# Changing a minibinder against arsenate reductase

The target is arsenate reductase (glutaredoxin) from a Marinimicrobia bacterium.

Target sequence: MQLLRDSNIDPNIVNYLTEPLNVQLLKSISKKLGVKPSTWIRKNENEYKINNINEIINDDDQLYLAMIKFPKIIERPIVTRGNSAIIGRPPESVMKLIY

Starting binder: QNLPSPGEPLTIHLFYNPNEDEGEENEPPIEINGPGPPPIQDFVDVLELLIKKTKSKKMKRRLRRLIRAIRKAFRDGDLEALRKISLQ

Backbone model:
């Protein structure tokens, strides 16, 4: 409720339709989430299936390259703050980053 | 338990690229409103939460404008409008 302390919440939107994705960014997000990239890849996406990404599921660097090539397989929405990240599904999970 | 300092920015990562598969002509052209999940709605839901939680009227207006721009661009299939989406 007391989001009025949000004088310290200054949301930033990063639009990856215009900003390039890169491996270092994706590694940073995976670290902040506290999981390997295999955990935040959408395995039910057609692009995951038709490009046989299951064959590289245990190769983190190849998964990051696959995320760049096929961004639809990236789990979303991703919200980061400092050294933390959350998947905003349900969106209320984002409250963990609002303090 | 990852409680960052209050002064750190909250960054929302918009991972939406509906036309990256257009170079893959082995499928019907993918409209922005195609049958896949509407990934933009997931971002809109987070933005709506932020509108609900922020007390800044200026921020509420900026976020509502952003949501309207997103919805219009998605409804119209306007990739260039999607590329220009930013928090104004």
């Amino acid at each position: 409720m007391q989001l009025l302390r949000d004088s310290n919440i200054d949301p930033n939107i990063v639009n990856y339709l215009t900003e390039p994705l890169n491996v270092q960014l994706l590694k940073s997000i995976s670290k902040k989430l506290g999981v390997k990239p295999s955990t935040w890849i959408r395995k039910n996406e057609n692009e995951y299936k038709i490009n046989n990404i299951n064959e590289i599921i245990n190769d983190d660097d190849q998964l990051y390259l696959a995320m760049i090539k096929f961004p639809k397989i990236i789990e979303r929405p991703i919200v980061t703050r400092g050294n933390s990240a959350i998947i905003g599904r349900p969106p209320e999970s984002v409250m963990k980053l609002i303090y | 338990q990852n409680l960052p300092s209050p002064g750190e920015p909250l960054t929302i990562h918009l991972f939406y690229n509906p036309n990256e598969d257009e170079g893959e002509e082995n499928e019907p052209p993918i409209e922005i409103n195609g049958p896949g999940p509407p990934p933009i709605q997931d971002f809109v839901d987070v933005l709506e939460l932020l509108i609900k939680k922020t007390k800044s009227k200026k921020m509420k207006r900026r976020l509502r404008r952003l949501i309207r721009a997103i919805r219009k661009a998605f409804r119209d299939g306007d990739l260039e409008a999607l590329r220009k989406i930013s928090l104004q």

Every structure here is computed rather than measured, so read each effect on binding as a prediction.

## Lysine 53 to asparagine

What does changing the binder's lysine 53 to asparagine do to predicted binding? Nothing meaningful. Both side chains rest against the target's Met95 from the first helix, so this contact seems not to need lysine's length or charge. The starting binder remains the template, the best design so far, on which each change is made.

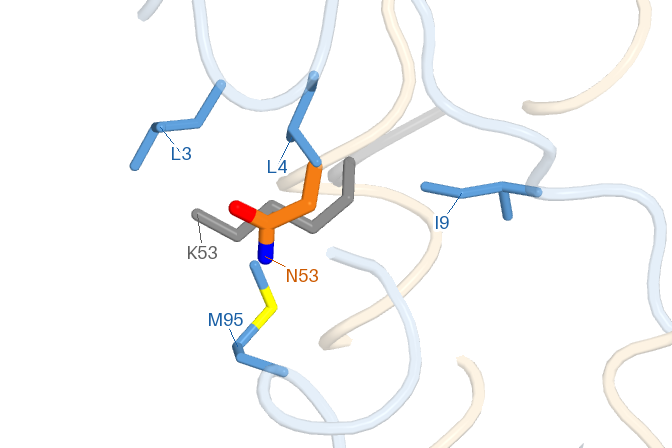
Lysine 53 (old, gray) to asparagine (new, orange), with target residues Leu3, Leu4, Ile9 and Met95 in blue. Only one of the repeated predictions is pictured each time, with dashes for its possible hydrogen bonds; the description keeps to bonds found in a majority of the models.

## Glutamate 20 to arginine

Does glutamate 20 to arginine compromise predicted binding? No, it stays intact. This loop glutamate has no steady partner, whereas arginine forms a salt bridge with the target's Glu47. Exposed charge pairs compete with water, which may explain the lack of gain. The template stays.

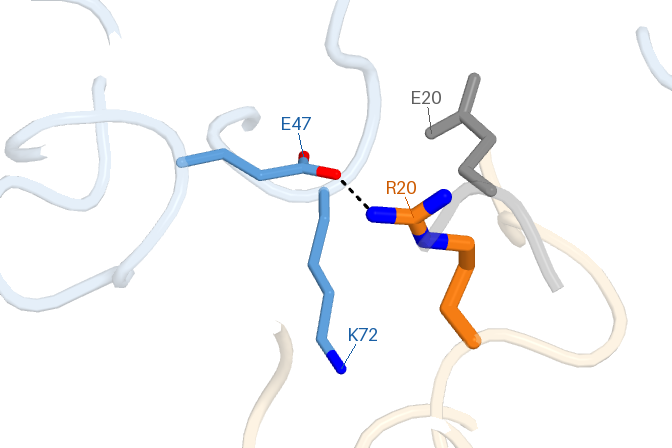
Glutamate 20 to arginine near target Glu47 and Lys72, with the old binder overlaid on the new pose.

## Threonine 11 to asparagine

Is threonine 11 to asparagine predicted to strengthen the binder's hold? Yes, it is. Like threonine, asparagine sits in the binder's first strand, touches the target's Val14 and shares a backbone hydrogen bond with its Thr80. It adds a hydrogen bond to target Asn12, plausibly because its amide reaches farther than threonine's hydroxyl. Asn11 joins the template.

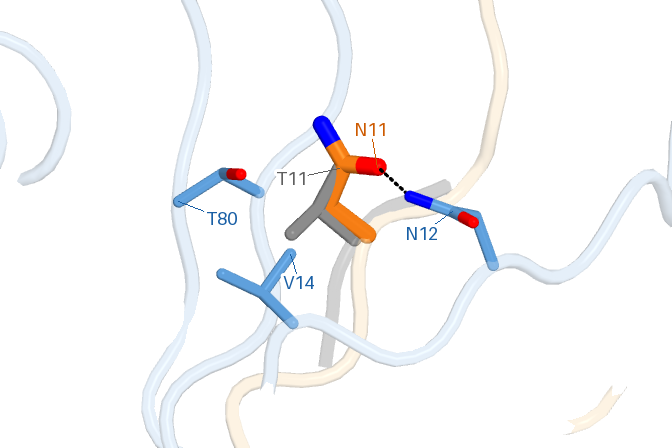
Threonine 11 to asparagine, with target Asn12, Val14 and Thr80.

## Glutamate 20 to arginine, with Asn11 present

Does glutamate 20 to arginine retain, exceed or fall short of this template's predicted binding? It retains it. Here the glutamate lies against the target's Lys72, while arginine finds no lasting partner. With either charge tolerated, the position seems to contribute little, and glutamate stays.

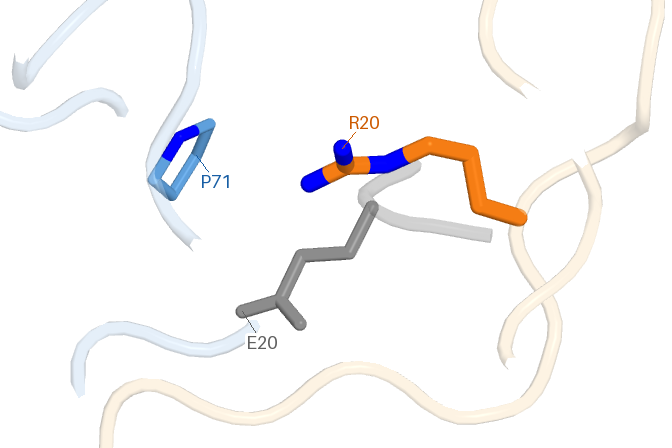
Glutamate 20 to arginine near target Pro71, with the old binder overlaid on the new pose.

## Phenylalanine 15 to tyrosine, proline 38 to isoleucine, leucine 49 to histidine, leucine 87 to arginine

Do these four changes make a poorer predicted binder? Yes, far poorer, and it cannot be placed reliably on the target. In the template, Phe15 nestles among the target's Tyr16, Leu21 and Ile74, and Pro38 meets its Arg42. Binder Leu49 covers target Pro91 and Met95, and binder Leu87 touches target Pro11. Making those leucines polar may spoil hydrophobic contacts, but no single change can be blamed. None is kept.

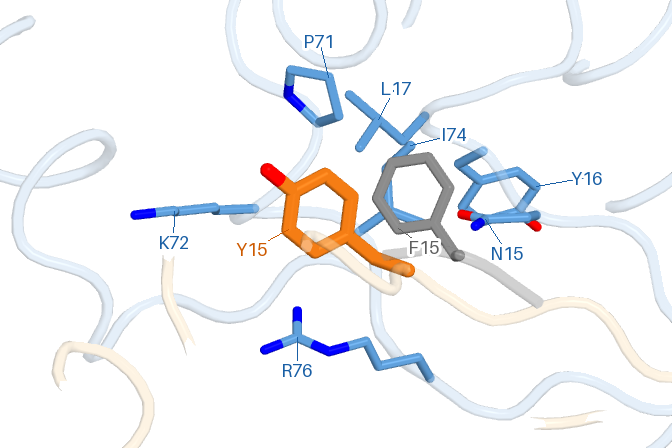
Phenylalanine 15 to tyrosine, with target residues including Tyr16, Ile74 and Arg76.

## Proline 39 to tyrosine

How does proline 39 to tyrosine affect predicted binding? It improves it. This proline in the first helix has no steady contact in the template, while tyrosine lies against the target's Arg76. An aromatic ring offers a broad surface for arginine's flat, charged tip, a likely reason for the gain. Tyr39 is carried forward.

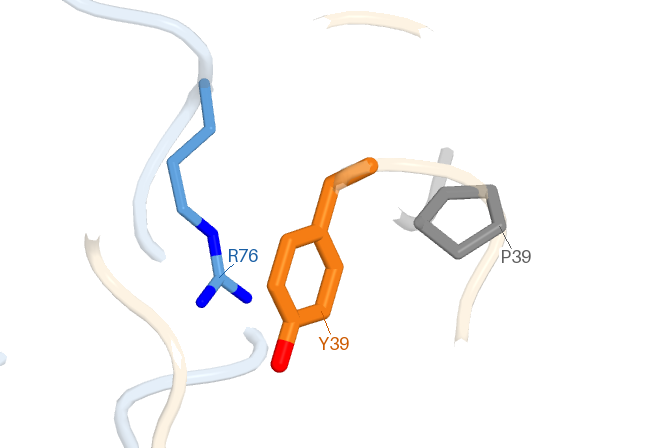
Proline 39 to tyrosine, beside target Arg76.

## Leucine 14 to phenylalanine, tyrosine 16 to asparagine, aspartate 21 to tryptophan, leucine 47 to methionine

Does this set compromise predicted binding? Yes, it does. Binder Phe14 keeps the strand's backbone bonds and additionally reaches target Leu17, but binder Asn16 only grazes that leucine, which tyrosine had covered. Tryptophan gives up the salt bridge from binder Asp21 to target Lys72. Position 47 hardly reaches target Ile13 either way. The lost ring contact and charge pair are both plausible causes, and the template stands.

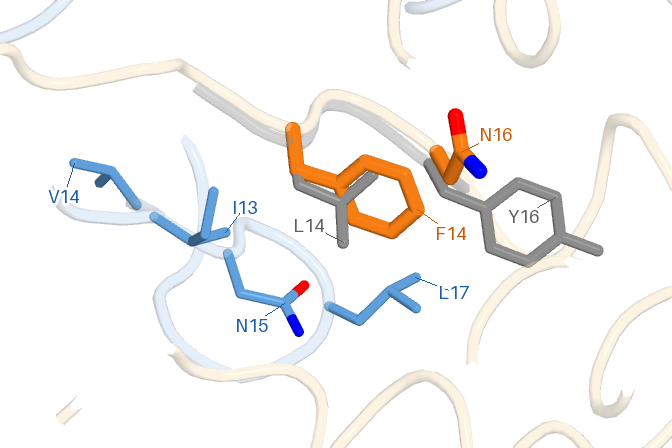
Leucine 14 to phenylalanine and tyrosine 16 to asparagine, with target Ile13, Val14, Asn15 and Leu17.

## Phenylalanine 15 to tyrosine

Does phenylalanine 15 to tyrosine, on its own, strengthen the modeled hold? No, predicted binding gets weaker. The ring, just past the binder's strand, still touches target Tyr16, Leu21 and Arg76. It trades target Ile78 for Ile74 and gains a hydrogen bond to the backbone of target Glu75, but its own backbone bond to Arg76 disappears. In this setting, fitting the hydroxyl may pull the loop out of position. Phenylalanine stays.

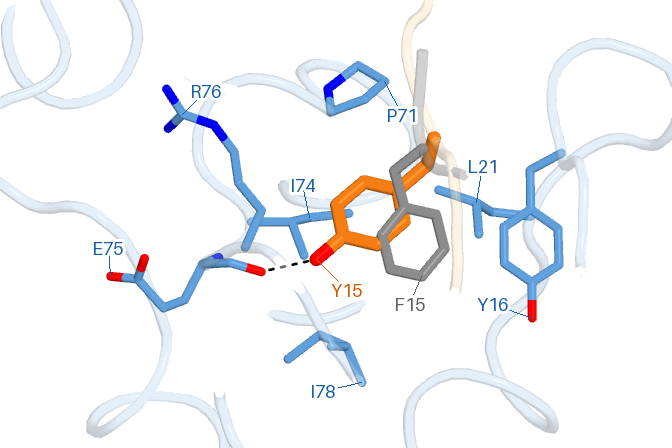
Phenylalanine 15 to tyrosine, with target residues including Tyr16, Leu21, Glu75 and Arg76.

## Leucine 14 to isoleucine, phenylalanine 15 to tyrosine, tyrosine 16 to phenylalanine, aspartate 45 to glycine

Does this design match, exceed or fall short of the template's predicted binding? It exceeds it. Binder Ile14, a branched residue well suited to strands, keeps the backbone pairing and contacts target Arg76 and Pro77 instead of Asn15. Binder Tyr15 leaves target Leu21 and Ile78 for Leu17, Pro71 and Lys72, this time preserving the backbone bond to Arg76. Binder Phe16 touches target Asn15 as well as Leu17, while Gly45 in the first helix surrenders most of aspartate's contact with target Pro91.

Tyrosine 15 was unfavorable alone, so its neighbors may let it settle differently, or the other changes may outweigh its cost. The credit belongs to the group, and all four enter the template.

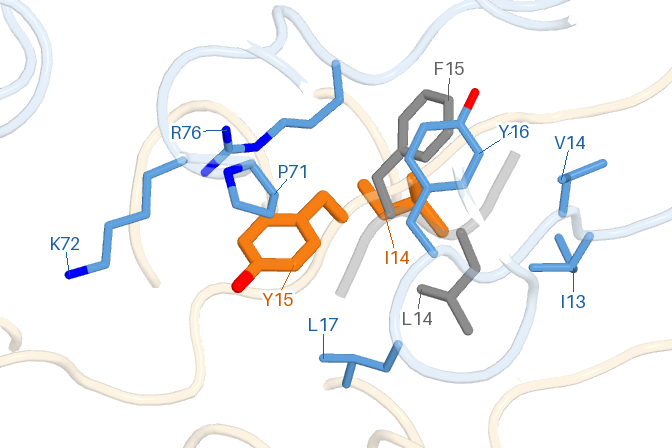
Phenylalanine 15 to tyrosine and leucine 14 to isoleucine, with target residues including Tyr16, Leu17, Pro71, Lys72 and Arg76.

## Serine 5 to alanine

Is the serine 5 to alanine design a poorer predicted binder? No, an equivalent one. Serine in this opening loop has no stable contact, and alanine merely brushes the target's Arg81. The hydroxyl appears dispensable, but the template keeps it.

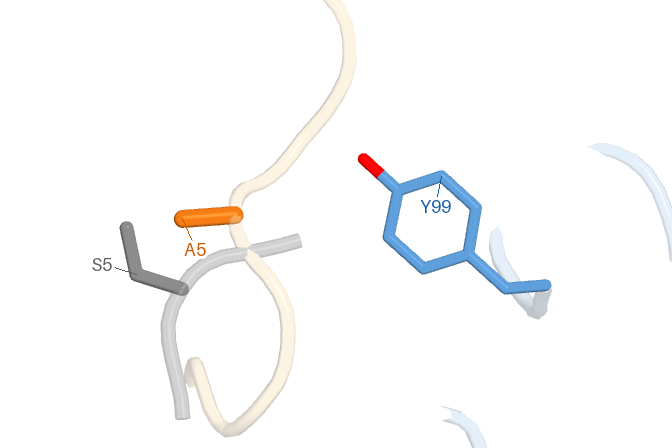
Serine 5 to alanine, with target Tyr99.

## Aspartate 42 to glutamine

What happens to predicted binding when aspartate 42 becomes glutamine? It drops. From the first helix, aspartate touches the target's Arg89 and Pro91 and forms a salt bridge with the arginine. Glutamine keeps touching both and adds target Pro77, but is neutral. The extra contact apparently cannot replace the charge pair, so Asp42 stays.

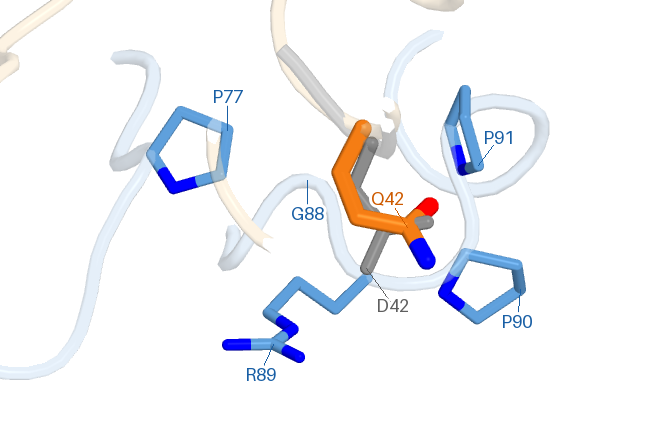
Aspartate 42 to glutamine, with target residues including Pro77, Arg89 and Pro91.

## Phenylalanine 16 to tyrosine, glutamate 22 to asparagine, proline 38 to tryptophan, leucine 47 to threonine

Do these changes compromise predicted binding? Yes, severely. Binder Tyr16 keeps phenylalanine's contacts with target Asn15 and Leu17, and Trp38 spreads across target Arg42, Arg76 and Arg89, where proline only skimmed the last. However, binder Asn22 loses glutamate's salt bridge to target Lys72, and Thr47 loses a faint touch on target Ile13. The missing bridge may matter, as may threonine's poorer fit in a helix, but the contacts alone don't explain so large a fall. The set is dropped.

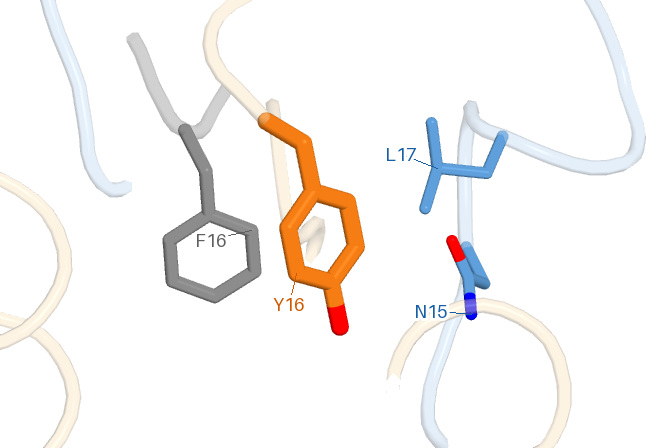
Phenylalanine 16 to tyrosine, with target Asn15 and Leu17.

## Leucine 10 to phenylalanine, glutamate 22 to arginine, tyrosine 39 to leucine, isoleucine 85 to glutamate

Does this combination strengthen the predicted hold? No, it becomes much weaker, with no trustworthy bound arrangement. The template's Leu10 fits against target Val79, Arg81 and Ile98, where a ring might crowd the strand. Arginine at binder position 22 would bring a like charge toward target Lys72, and leucine at 39 removes the ring beside target Arg76. Binder Ile85, whose backbone bonds to target Asn15, becomes charged. Any of these could contribute, and none is adopted.

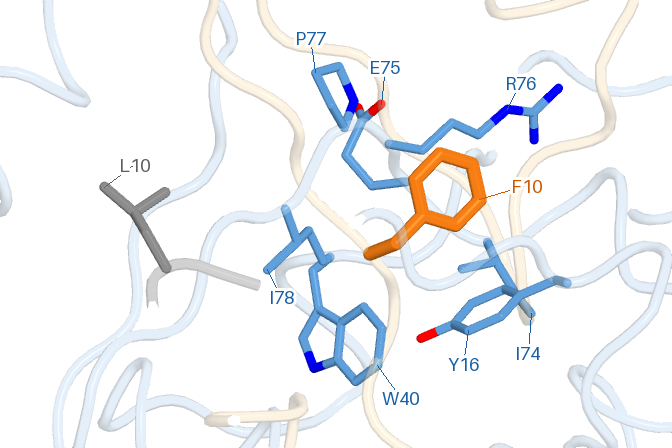
Leucine 10 to phenylalanine, overlaid on the earlier design's pose, with target residues including Tyr16, Trp40 and Ile78.

## Tyrosine 15 to glutamine, proline 38 to aspartate, leucine 50 to lysine, leucine 63 to asparagine

Does this design keep, surpass or fall short of the template's predicted binding? It falls far short, and its position on the target is uncertain. Glutamine removes the binder's ring from between target Tyr16, Leu17, Pro71, Lys72 and Arg76. Lysine puts a charge where binder Leu50 meets the hydrophobic target residues Pro11 and Ile98. Binder Pro38 and Leu63 make only glancing contacts, though replacing them could disturb their helices. The causes cannot be separated, and the template holds.

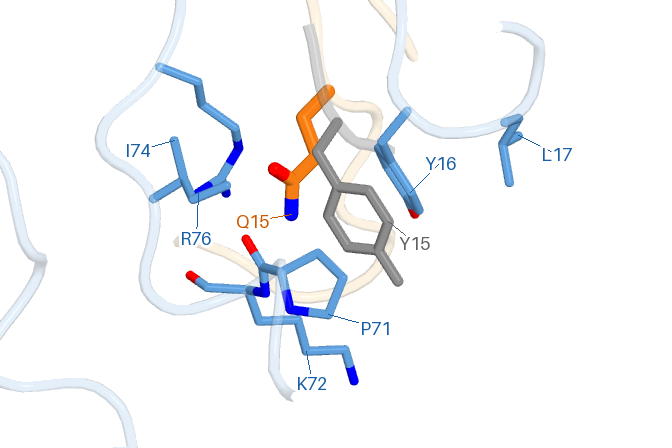
Tyrosine 15 to glutamine, with target residues including Tyr16, Leu17, Pro71, Lys72 and Arg76.

## Glutamine 1 to asparagine, isoleucine 14 to valine, lysine 58 to glutamine, glutamine 88 to glutamate

Is this a poorer predicted binder than the template? No, it is comparable. Binder positions 1, 58 and 88 stay clear of the target before and after. The smaller Val14 lets go of target Pro77 but keeps target Arg76 and the backbone bonds to target Val14 and Tyr16, which may be what matters most here. The template is unchanged.

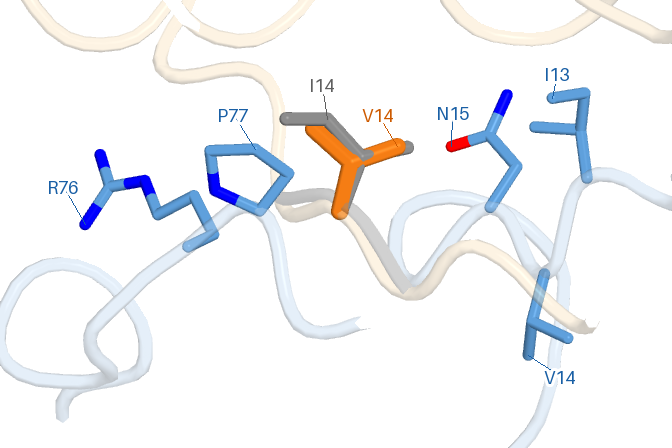
Isoleucine 14 to valine, with target residues including Val14, Arg76 and Pro77.

## Valine 46 to threonine, leucine 49 to tryptophan, threonine 54 to phenylalanine, arginine 83 to tryptophan

What is the predicted outcome of these changes? A steep reduction, with no dependable model of the complex. Threonine introduces a hydroxyl where binder Val46 meets target Pro91 and Val94. Bulky rings replace binder Leu49 beside target Met95, Thr54 beside target Ile9, and Arg83, which lies along target Leu17 and Thr18 and hydrogen-bonds to the leucine's backbone. Crowding or a buried hydroxyl could be responsible. None of the changes is kept.

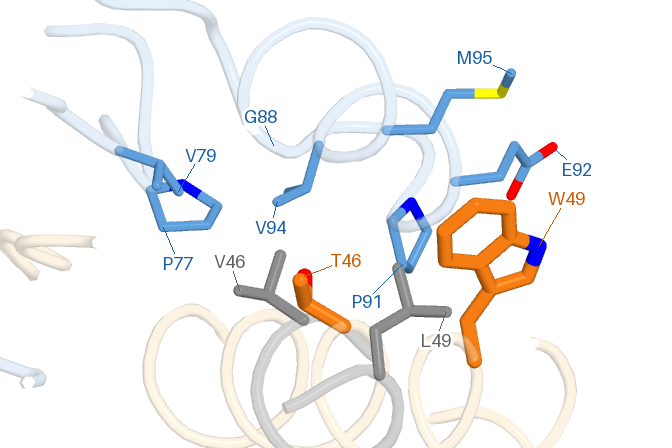
Valine 46 to threonine and leucine 49 to tryptophan, with target residues including Pro91, Val94 and Met95.

## What the target wants

The best design carries Asn11, Ile14, Tyr15, Phe16, Tyr39 and Gly45. It has a confidently modeled interface and is predicted to bind far better than the starting binder.

Final binder: QNLPSPGEPLNIHIYFNPNEDEGEENEPPIEINGPGPPYIQDFVGVLELLIKKTKSKKMKRRLRRLIRAIRKAFRDGDLEALRKISLQ

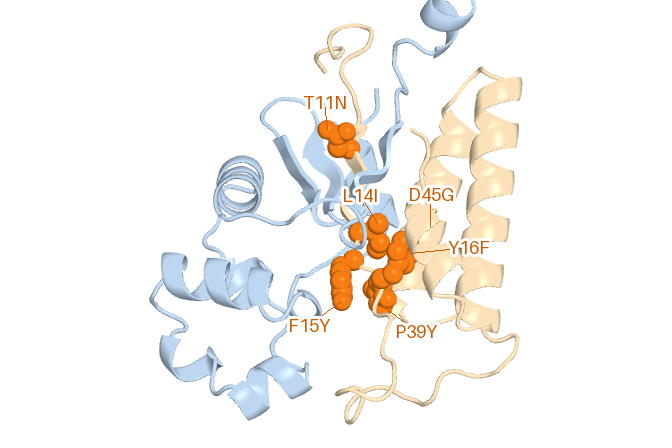
The final complex, with the target pale blue, the binder pale orange and the changed side chains as orange spheres.

The predictions favor a binder strand, positions 10 to 14, that pairs through its backbone with the target's Asp10 to Tyr16 stretch on one side and its Ile78 and Thr80 on the other. Along it, hydrophobic Leu10 and Ile12 meet target Val79, Asn11 bonds to target Asn12, and His13 bonds to target Tyr16 and Thr80. Isoleucine or valine suits position 14. Rings are favored at binder positions 15 and 16, although tyrosine at 15 appears to depend on its surroundings.

In the binder's first helix, the models favor an aromatic residue at 39 against target Arg76 and a negative charge at 42 against target Arg89. Hydrophobic Phe43, Val46, Leu49 and Leu50 cover target Pro11, Ile13, Pro77, Pro91, Val94, Met95 and Ile98. An acidic residue in the binder's loop, at 21 or 22, also seems worth keeping for target Lys72.

The predictions argue against neutralizing Asp42 and, less certainly because those changes came in groups, against losing the loop's salt bridge or adding polarity or bulk to the helix's hydrophobic face. Binder positions 1, 5, 20, 53, 58 and 88 tolerate the changes tried, with no predicted gain.